# Fitting a nanobody to ribosomal RNA methyltransferase J

How should a binder cover a surface where oily side chains, charged groups and exposed backbone lie side by side? Nonpolar groups favor burial, while polar groups need partners to replace the water they give up. That is the problem posed by this site, made mostly of helices and loops, on ribosomal RNA small subunit methyltransferase J from Aeromonadales.

Target sequence: MLKIQIEDNSPFKDAALDVMSYIDRHSLKFENELLLKVGQKIVLELSDDSITPLDFEIDLFRDKLLWRLAHSGKNSEAVCRAVIGKTVKPLVFDATAGLGRESIILQSAGCQVYMFERNPVIWLLLKSAMTHAENNTEILSSLKNGLPHLTSLGSVAEQLKNGEKLPEPDVIYYDPMFPQRTKSALVKKDMRVFHEIVGFDQDTTEYANFLLTVAKHHLVVKRPSNEPPLELNLRRSSFVDGKACRFDCYFCGN

Starting nanobody (VHH): QVQLQESGGGLVQAGGSLRLSCAGSGRFNRMYEFAWFRQAPGKEREFVSSINALDNSTVYRDSVKGRFTIARDNAANAVYLQMNSLKPEDTAVYYCAAGRFRSESYYWGQGTQVTVSS

The two are predicted to dock like this:
Amino acid sequence: MLKIQIEDNSPFKDAALDVMSYIDRHSLKFENELLLKVGQKIVLELSDDSITPLDFEIDLFRDKLLWRLAHSGKNSEAVCRAVIGKTVKPLVFDATAGLGRESIILQSAGCQVYMFERNPVIWLLLKSAMTHAENNTEILSSLKNGLPHLTSLGSVAEQLKNGEKLPEPDVIYYDPMFPQRTKSALVKKDMRVFHEIVGFDQDTTEYANFLLTVAKHHLVVKRPSNEPPLELNLRRSSFVDGKACRFDCYFCGN
Amino acid sequence: QVQLQESGGGLVQAGGSLRLSCAGSGRFNRMYEFAWFRQAPGKEREFVSSINALDNSTVYRDSVKGRFTIARDNAANAVYLQMNSLKPEDTAVYYCAAGRFRSESYYWGQGTQVTVSS
């Protein structure tokens, strides 16, 4: 069960109301007790029967990401090599924005990134994180290419069905396995919120094939290193190896 | 590039039926929208019907609504136009078209003649 507590003066009140409406319209259910605290920032309180509840928030720059961006080039990141390839400053849809890390990396490398997130809890947390970054002059001065754009709540397909006017992306980045990865006890706790939400109605292959019809140049699908590429309507054109993962590229343009 | 080839046209009496087929290359499944257009002699090419890749939603010209049905078969790399209750005013060359997301232009087939006699 999800509870949402909205402070009267929260700058996120309207976003939280949109999330509540979305949850109601889709009859979303949550297996564990979750509390969203909607104040001057958005925090998720996770209940654990064996441990004191921990507050979780998305903070894009506490994991030294800002320092990493300042000291890294675009060719040092496997995701950037896969997404950018031979394109010049591509417009990129991050179809599975999640915690926003890849979107920030891609934006810093010169992409214009549009973030999509269908999980209403994660979307609110990401909204809070993006708003904080937008109001932080130190962060903004460190990001010569600005911040990625967080779109409305919902997947690419959902927003198109709702009549949203989306631009034509050069590249789409899709991580179908994002909710299933774990890295640490803290990351494992973060990933519980992904596992508790009603899943996407279409299978991964079917959705990736739809994304191929939207991308101008190519689709990048993140995979575990030991898993075969998705068998799409187009055979994988190339791939880039990352750390414990692989980025499969499907060239759908000329 | 996408190559489109129409078939199934011909001569039919008014009130009859025809099924047009549009076969495409393997890249056919990467198109966002598929459409049928038609052009009668001396007239501009006009929209007949479309179907999209998002949710297979369809659009029909008012004059064919209820008589024509567009369908898509991804496994066959094909789009179909079932034309029922044909009228002499449906006589035209019918063109299959495919478009990419947000594209300003279509890829076009060569067309197939449909002639409806009284």

Every structure and binding effect described here is computed, not measured. Residues are numbered sequentially along each chain, without an antibody numbering scheme. Each mutant changes a residue in one of the binder's loops (CDR1, CDR2 or CDR3) and is compared with the baseline, the best design so far.

## 1. Arg102→Phe

Is it true that Arg102→Phe, in CDR3, would leave predicted binding unaffected?

Result: No, binding is predicted to drop. The binder's Arg102 donates a hydrogen bond to the backbone of target Leu166 and rests against target Glu168. Phenylalanine has neither a donor nor a charge to complement the glutamate, which may explain the loss. The mutant cannot be placed reliably, so its contacts are unknown.

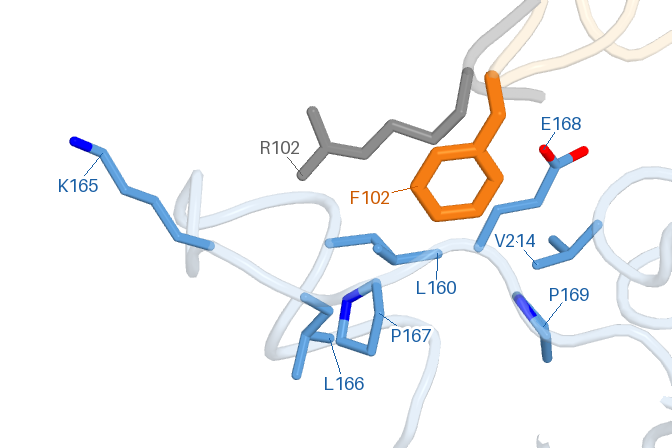
Arg102→Phe near target Leu166, Glu168 and Val214, with the old side chain gray, the new one orange and target residues blue. Dashes in these pictures mark polar contacts in a single prediction; only those that persist from model to model count as bonds in the text.

## 2. Arg102→Gln

Good or bad for predicted binding: Arg102→Gln?

Result: Bad. Glutamine can donate hydrogen bonds, but it is neutral and shorter than arginine. Polarity alone seems insufficient beside target Leu166 and Glu168, although the modelled complex is too uncertain to show what glutamine does.

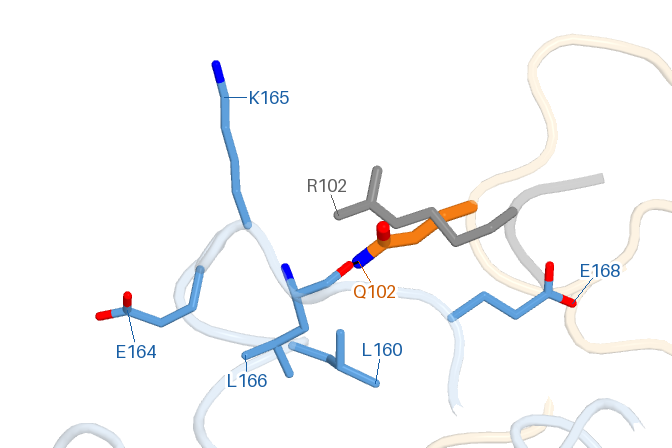
Arg102→Gln near target Lys165, Leu166 and Glu168.

## 3. Asp55→Ser

Is predicted binding worse or better with Asp55→Ser, in CDR2?

Result: Much worse. The binder's Asp55 only grazes target Lys161, and the serine mutant has no dependable docked position. Such a light contact does not explain so large a loss.

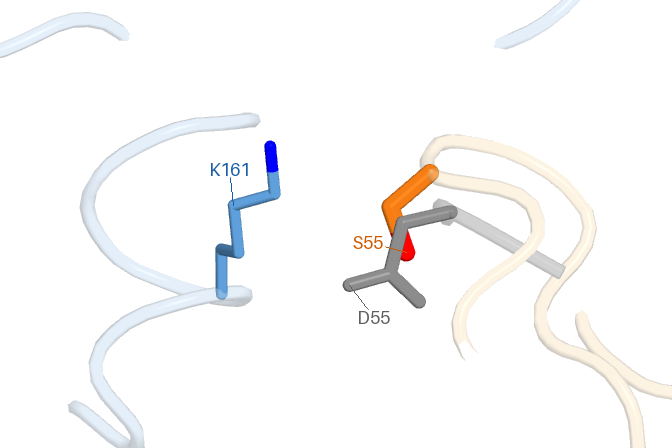
Asp55→Ser beside target Lys161.

## 4. Arg102→Leu

What would you expect if Arg102→Leu were applied to the binder?

Result: Expect much weaker binding, by this prediction. Leucine can neither hydrogen-bond to the backbone of target Leu166 nor complement target Glu168, and no trustworthy arrangement emerges. Together with the phenylalanine and glutamine mutants, this suggests that the position benefits from a long, positively charged donor.

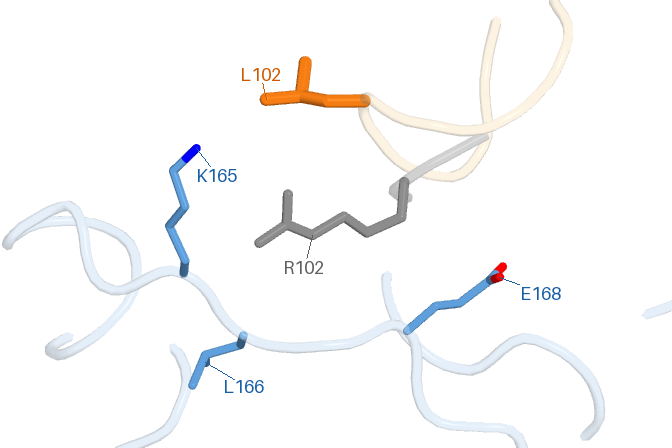
Arg102→Leu overlaid on the baseline's pose, near target Lys165, Leu166 and Glu168.

## 5. Phe101→Arg

Sort Phe101→Arg, in CDR3, into one of three predicted bins: stronger binder, weaker binder, or no change.

Result: Weaker binder, by a wide margin. The binder's Phe101 lies against target Leu160, Glu168, Pro169 and Val214. The glutamate might seem to invite arginine, but the other neighbors are nonpolar and probably suit a ring better than a charge. Where the mutant would sit is unresolved.

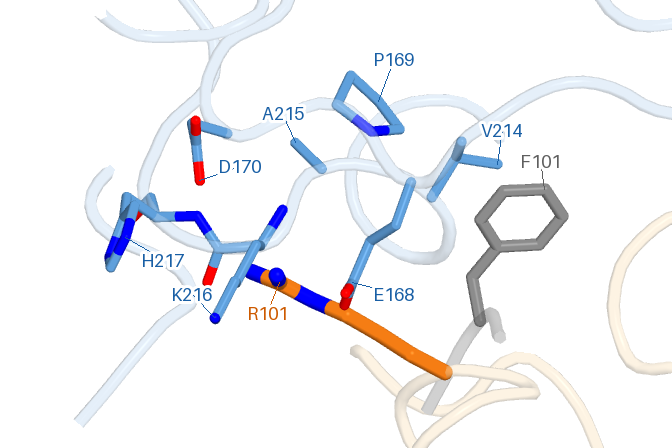
Phe101→Arg overlaid on the baseline's pose, near target Glu168, Pro169 and Val214.

## 6. Tyr32→Gly

Is it true that Tyr32→Gly, in CDR1, would leave predicted binding unaffected?

Result: No, binding is predicted to fall sharply. The binder's Tyr32 covers target Val214. Glycine removes the side chain and makes the backbone more flexible, and either effect could matter. The mutant's placement is too doubtful to distinguish them.

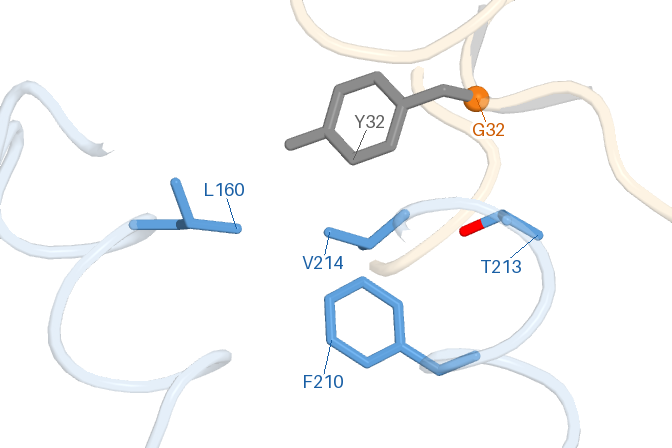
Tyr32→Gly overlaid on the baseline's pose, near target Thr213 and Val214.

## 7. Arg100→Ile

Good or bad for predicted binding: Arg100→Ile, in CDR3?

Result: Very bad. The binder's Arg100 hydrogen-bonds to the backbone of target Ala215, Lys216 and Cys252, linking separate loops. Isoleucine's hydrocarbon side chain cannot do this, which is the likely reason, though the mutant yields no credible complex to inspect.

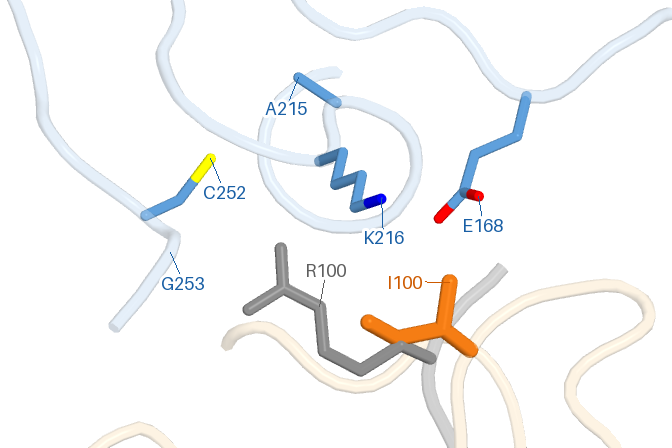
Arg100→Ile overlaid on the baseline's pose, near target Ala215, Lys216 and Cys252.

## 8. Arg30→Met

Is predicted binding worse or better with Arg30→Met, in CDR1?

Result: Much better, and this mutant becomes the baseline. The binder's Arg30 touches target Cys252 and hydrogen-bonds to the backbone there and at Phe251. Methionine gives up those bonds and nestles among target Leu212, Asn233, Leu234 and Cys252. A flexible, nonpolar chain plausibly fits this largely hydrophobic patch better.

Other contacts shift too. Binder Arg27 takes over bonding to the backbone of target Phe251, and binder Asp55 settles against target Lys161, while binder Arg100 loses its bond to target Lys216. Some of the gain may come from this rearrangement.

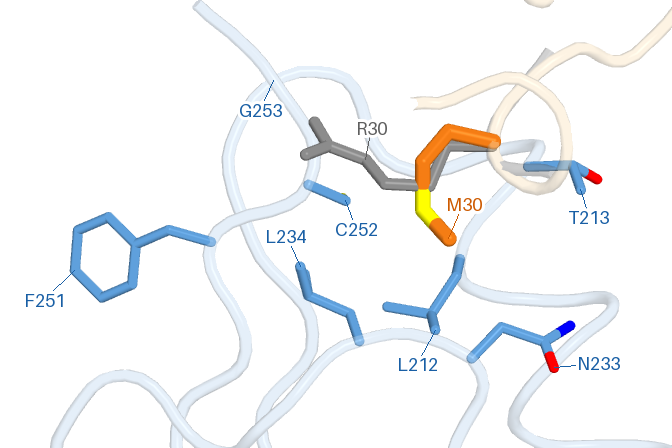
Arg30→Met among target Leu212, Asn233, Leu234, Phe251 and Cys252.

## 9. Arg102→Phe with Met30

What would you expect if Arg102→Phe were applied to the baseline that now carries Met30?

Result: Expect weaker predicted binding, so Arg102 stays. The ring lies against target Pro167, Glu168, Pro169 and Val214, but arginine's bond to the backbone of target Leu166 is gone.

Elsewhere, binder Asp55 gains a salt bridge to target Lys161, and binder Arg100 meets target Thr213. However, binder Tyr32 loses contact with target Thr213 and Val214, as does binder Leu54 with target Leu160. The new contacts apparently fail to repay these losses, so judge a mutation across the whole interface.

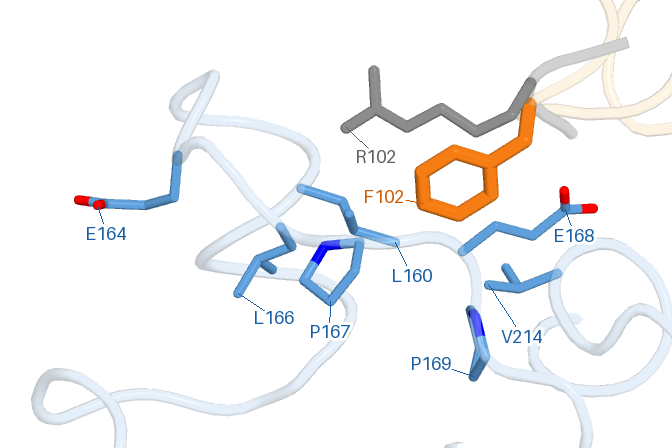
Arg102→Phe near target Leu166, Pro167, Glu168, Pro169 and Val214.

## 10. Arg27→Ile

Sort Arg27→Ile, in CDR1, by its predicted effect: stronger binder, weaker binder, or no change.

Result: A much weaker binder, so Arg27 stays. In the baseline, this arginine hydrogen-bonds to the backbone of target Phe251 and Cys252. Isoleucine merely brushes target Leu234, Cys252 and Gly253. Since Met30 cannot supply the bonds that Arg30 made, the binder probably relies on Arg27 for them.

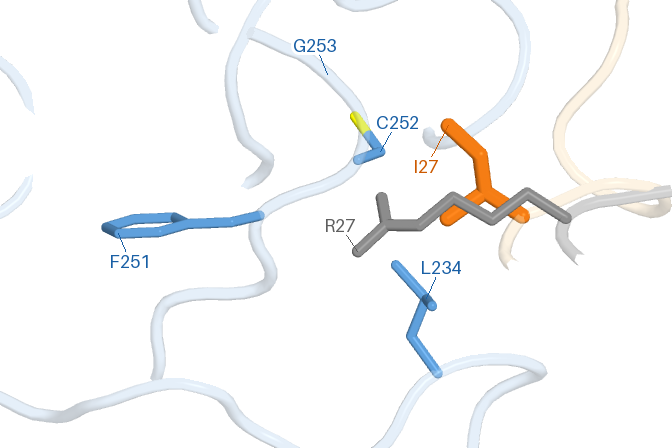
Arg27→Ile near target Leu234, Phe251, Cys252 and Gly253.

## 11. Asn29→Leu

Is it true that Asn29→Leu, in CDR1, would leave predicted binding unaffected?

Result: No, binding is predicted to rise, and Leu29 joins Met30 in the baseline. Both the old and new side chains rest on target Asn233, while binder Tyr107 gains a hydrogen bond to target Asn254. Leucine may be easier to bury than an amide, but the contacts do not settle the cause.

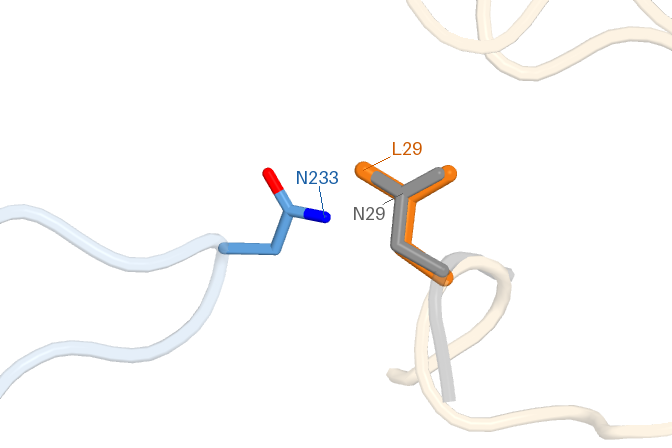
Asn29→Leu beside target Asn233.

## 12. Arg100→Ile with Leu29 and Met30

Good or bad for predicted binding: Arg100→Ile on this baseline?

Result: Very bad, so Arg100 stays. Here the arginine hydrogen-bonds to the backbone of target Leu212 and Ala215, whereas isoleucine keeps no lasting contact with the target. Arginine's partners have shifted since the start, but its reach and ability to bond to backbone seem important in both settings.

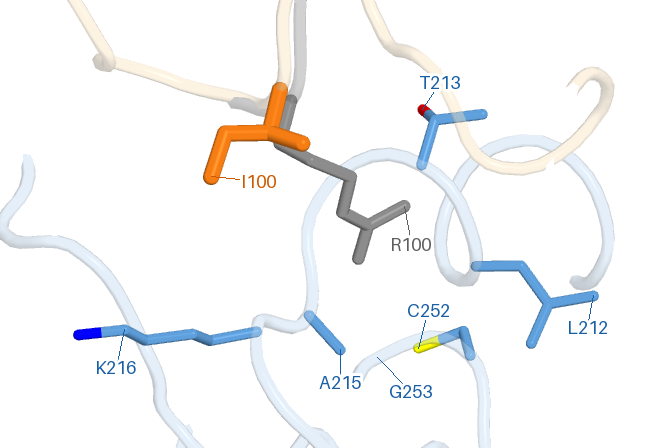
Arg100→Ile near target Leu212, Thr213 and Ala215.

## 13. Asp55→Gln

Is predicted binding worse or better with Asp55→Gln?

Result: Neither; it is about unchanged, and Asp55 is kept. The aspartate leans on target Lys161, while glutamine hydrogen-bonds to it. A negative charge therefore seems dispensable on this baseline. Serine may have been too short, but it was tried on the starting design, so the comparison is indirect.

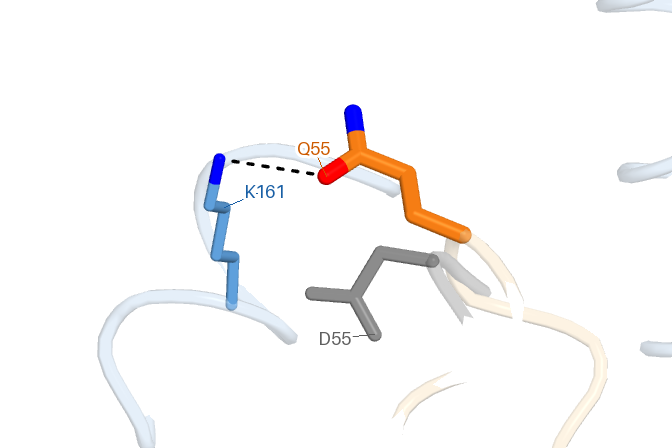
Asp55→Gln beside target Lys161.

## 14. Tyr107→Lys

What would you expect if Tyr107→Lys, in CDR3, were applied to the binder?

Result: Expect roughly unchanged predicted binding, and Tyr107 is kept. The tyrosine hydrogen-bonds to target Asn254, whereas lysine finds no persistent partner on the target. That bond appears to add little, which also makes it a doubtful explanation for the gain from Asn29→Leu.

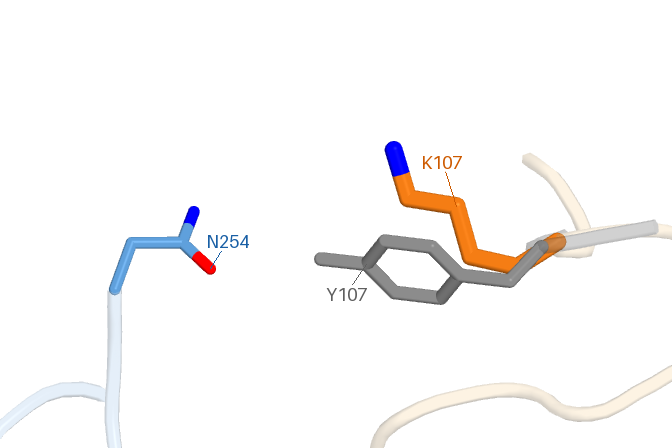
Tyr107→Lys beside target Asn254.

## What this target wants

The best design carries Arg30→Met and Asn29→Leu. It is predicted to bind much better than the starting nanobody, and its interface is modelled with confidence.

Final sequence: QVQLQESGGGLVQAGGSLRLSCAGSGRFLMMYEFAWFRQAPGKEREFVSSINALDNSTVYRDSVKGRFTIARDNAANAVYLQMNSLKPEDTAVYYCAAGRFRSESYYWGQGTQVTVSS

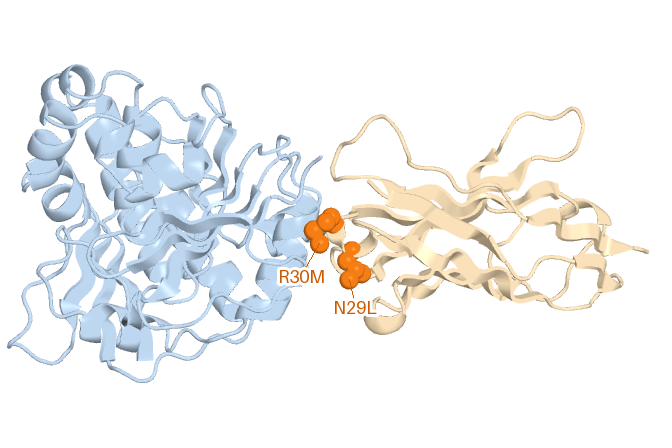
The whole final complex, with the target pale blue, the binder pale orange and the mutated side chains Leu29 and Met30 as orange spheres.

The predictions favor nonpolar or aromatic side chains over the target's hydrophobic patches. Binder Met30 sits by target Leu212, Leu234 and Cys252, with binder Leu29 alongside on target Asn233. Binder Phe101 covers target Leu160, Pro169 and Val214, and binder Tyr32 covers target Thr213 and Val214. Binder Ala53 and Leu54 also lie against the target's helices, but neither was varied.

Where the binder reaches for target backbone, the predictions favor arginine's long, charged donor. Binder Arg27 bonds to target Phe251, Cys252 and Gly253, binder Arg100 to target Leu212 and Ala215, and binder Arg102 to target Leu166, next to Glu168. There is more freedom at binder position 55, which accepts aspartate or glutamine, and at 107, which accepts tyrosine or lysine.

The predictions disfavor hydrophobic replacements for those arginines, as well as glutamine at binder position 102, arginine at 30 or 101, glycine at 32 and serine at 55. Treat each position according to its surroundings: removing an arginine is predicted to help where a nonpolar patch is available and a neighbor can take over the backbone bonds, and to hurt at the other positions tried.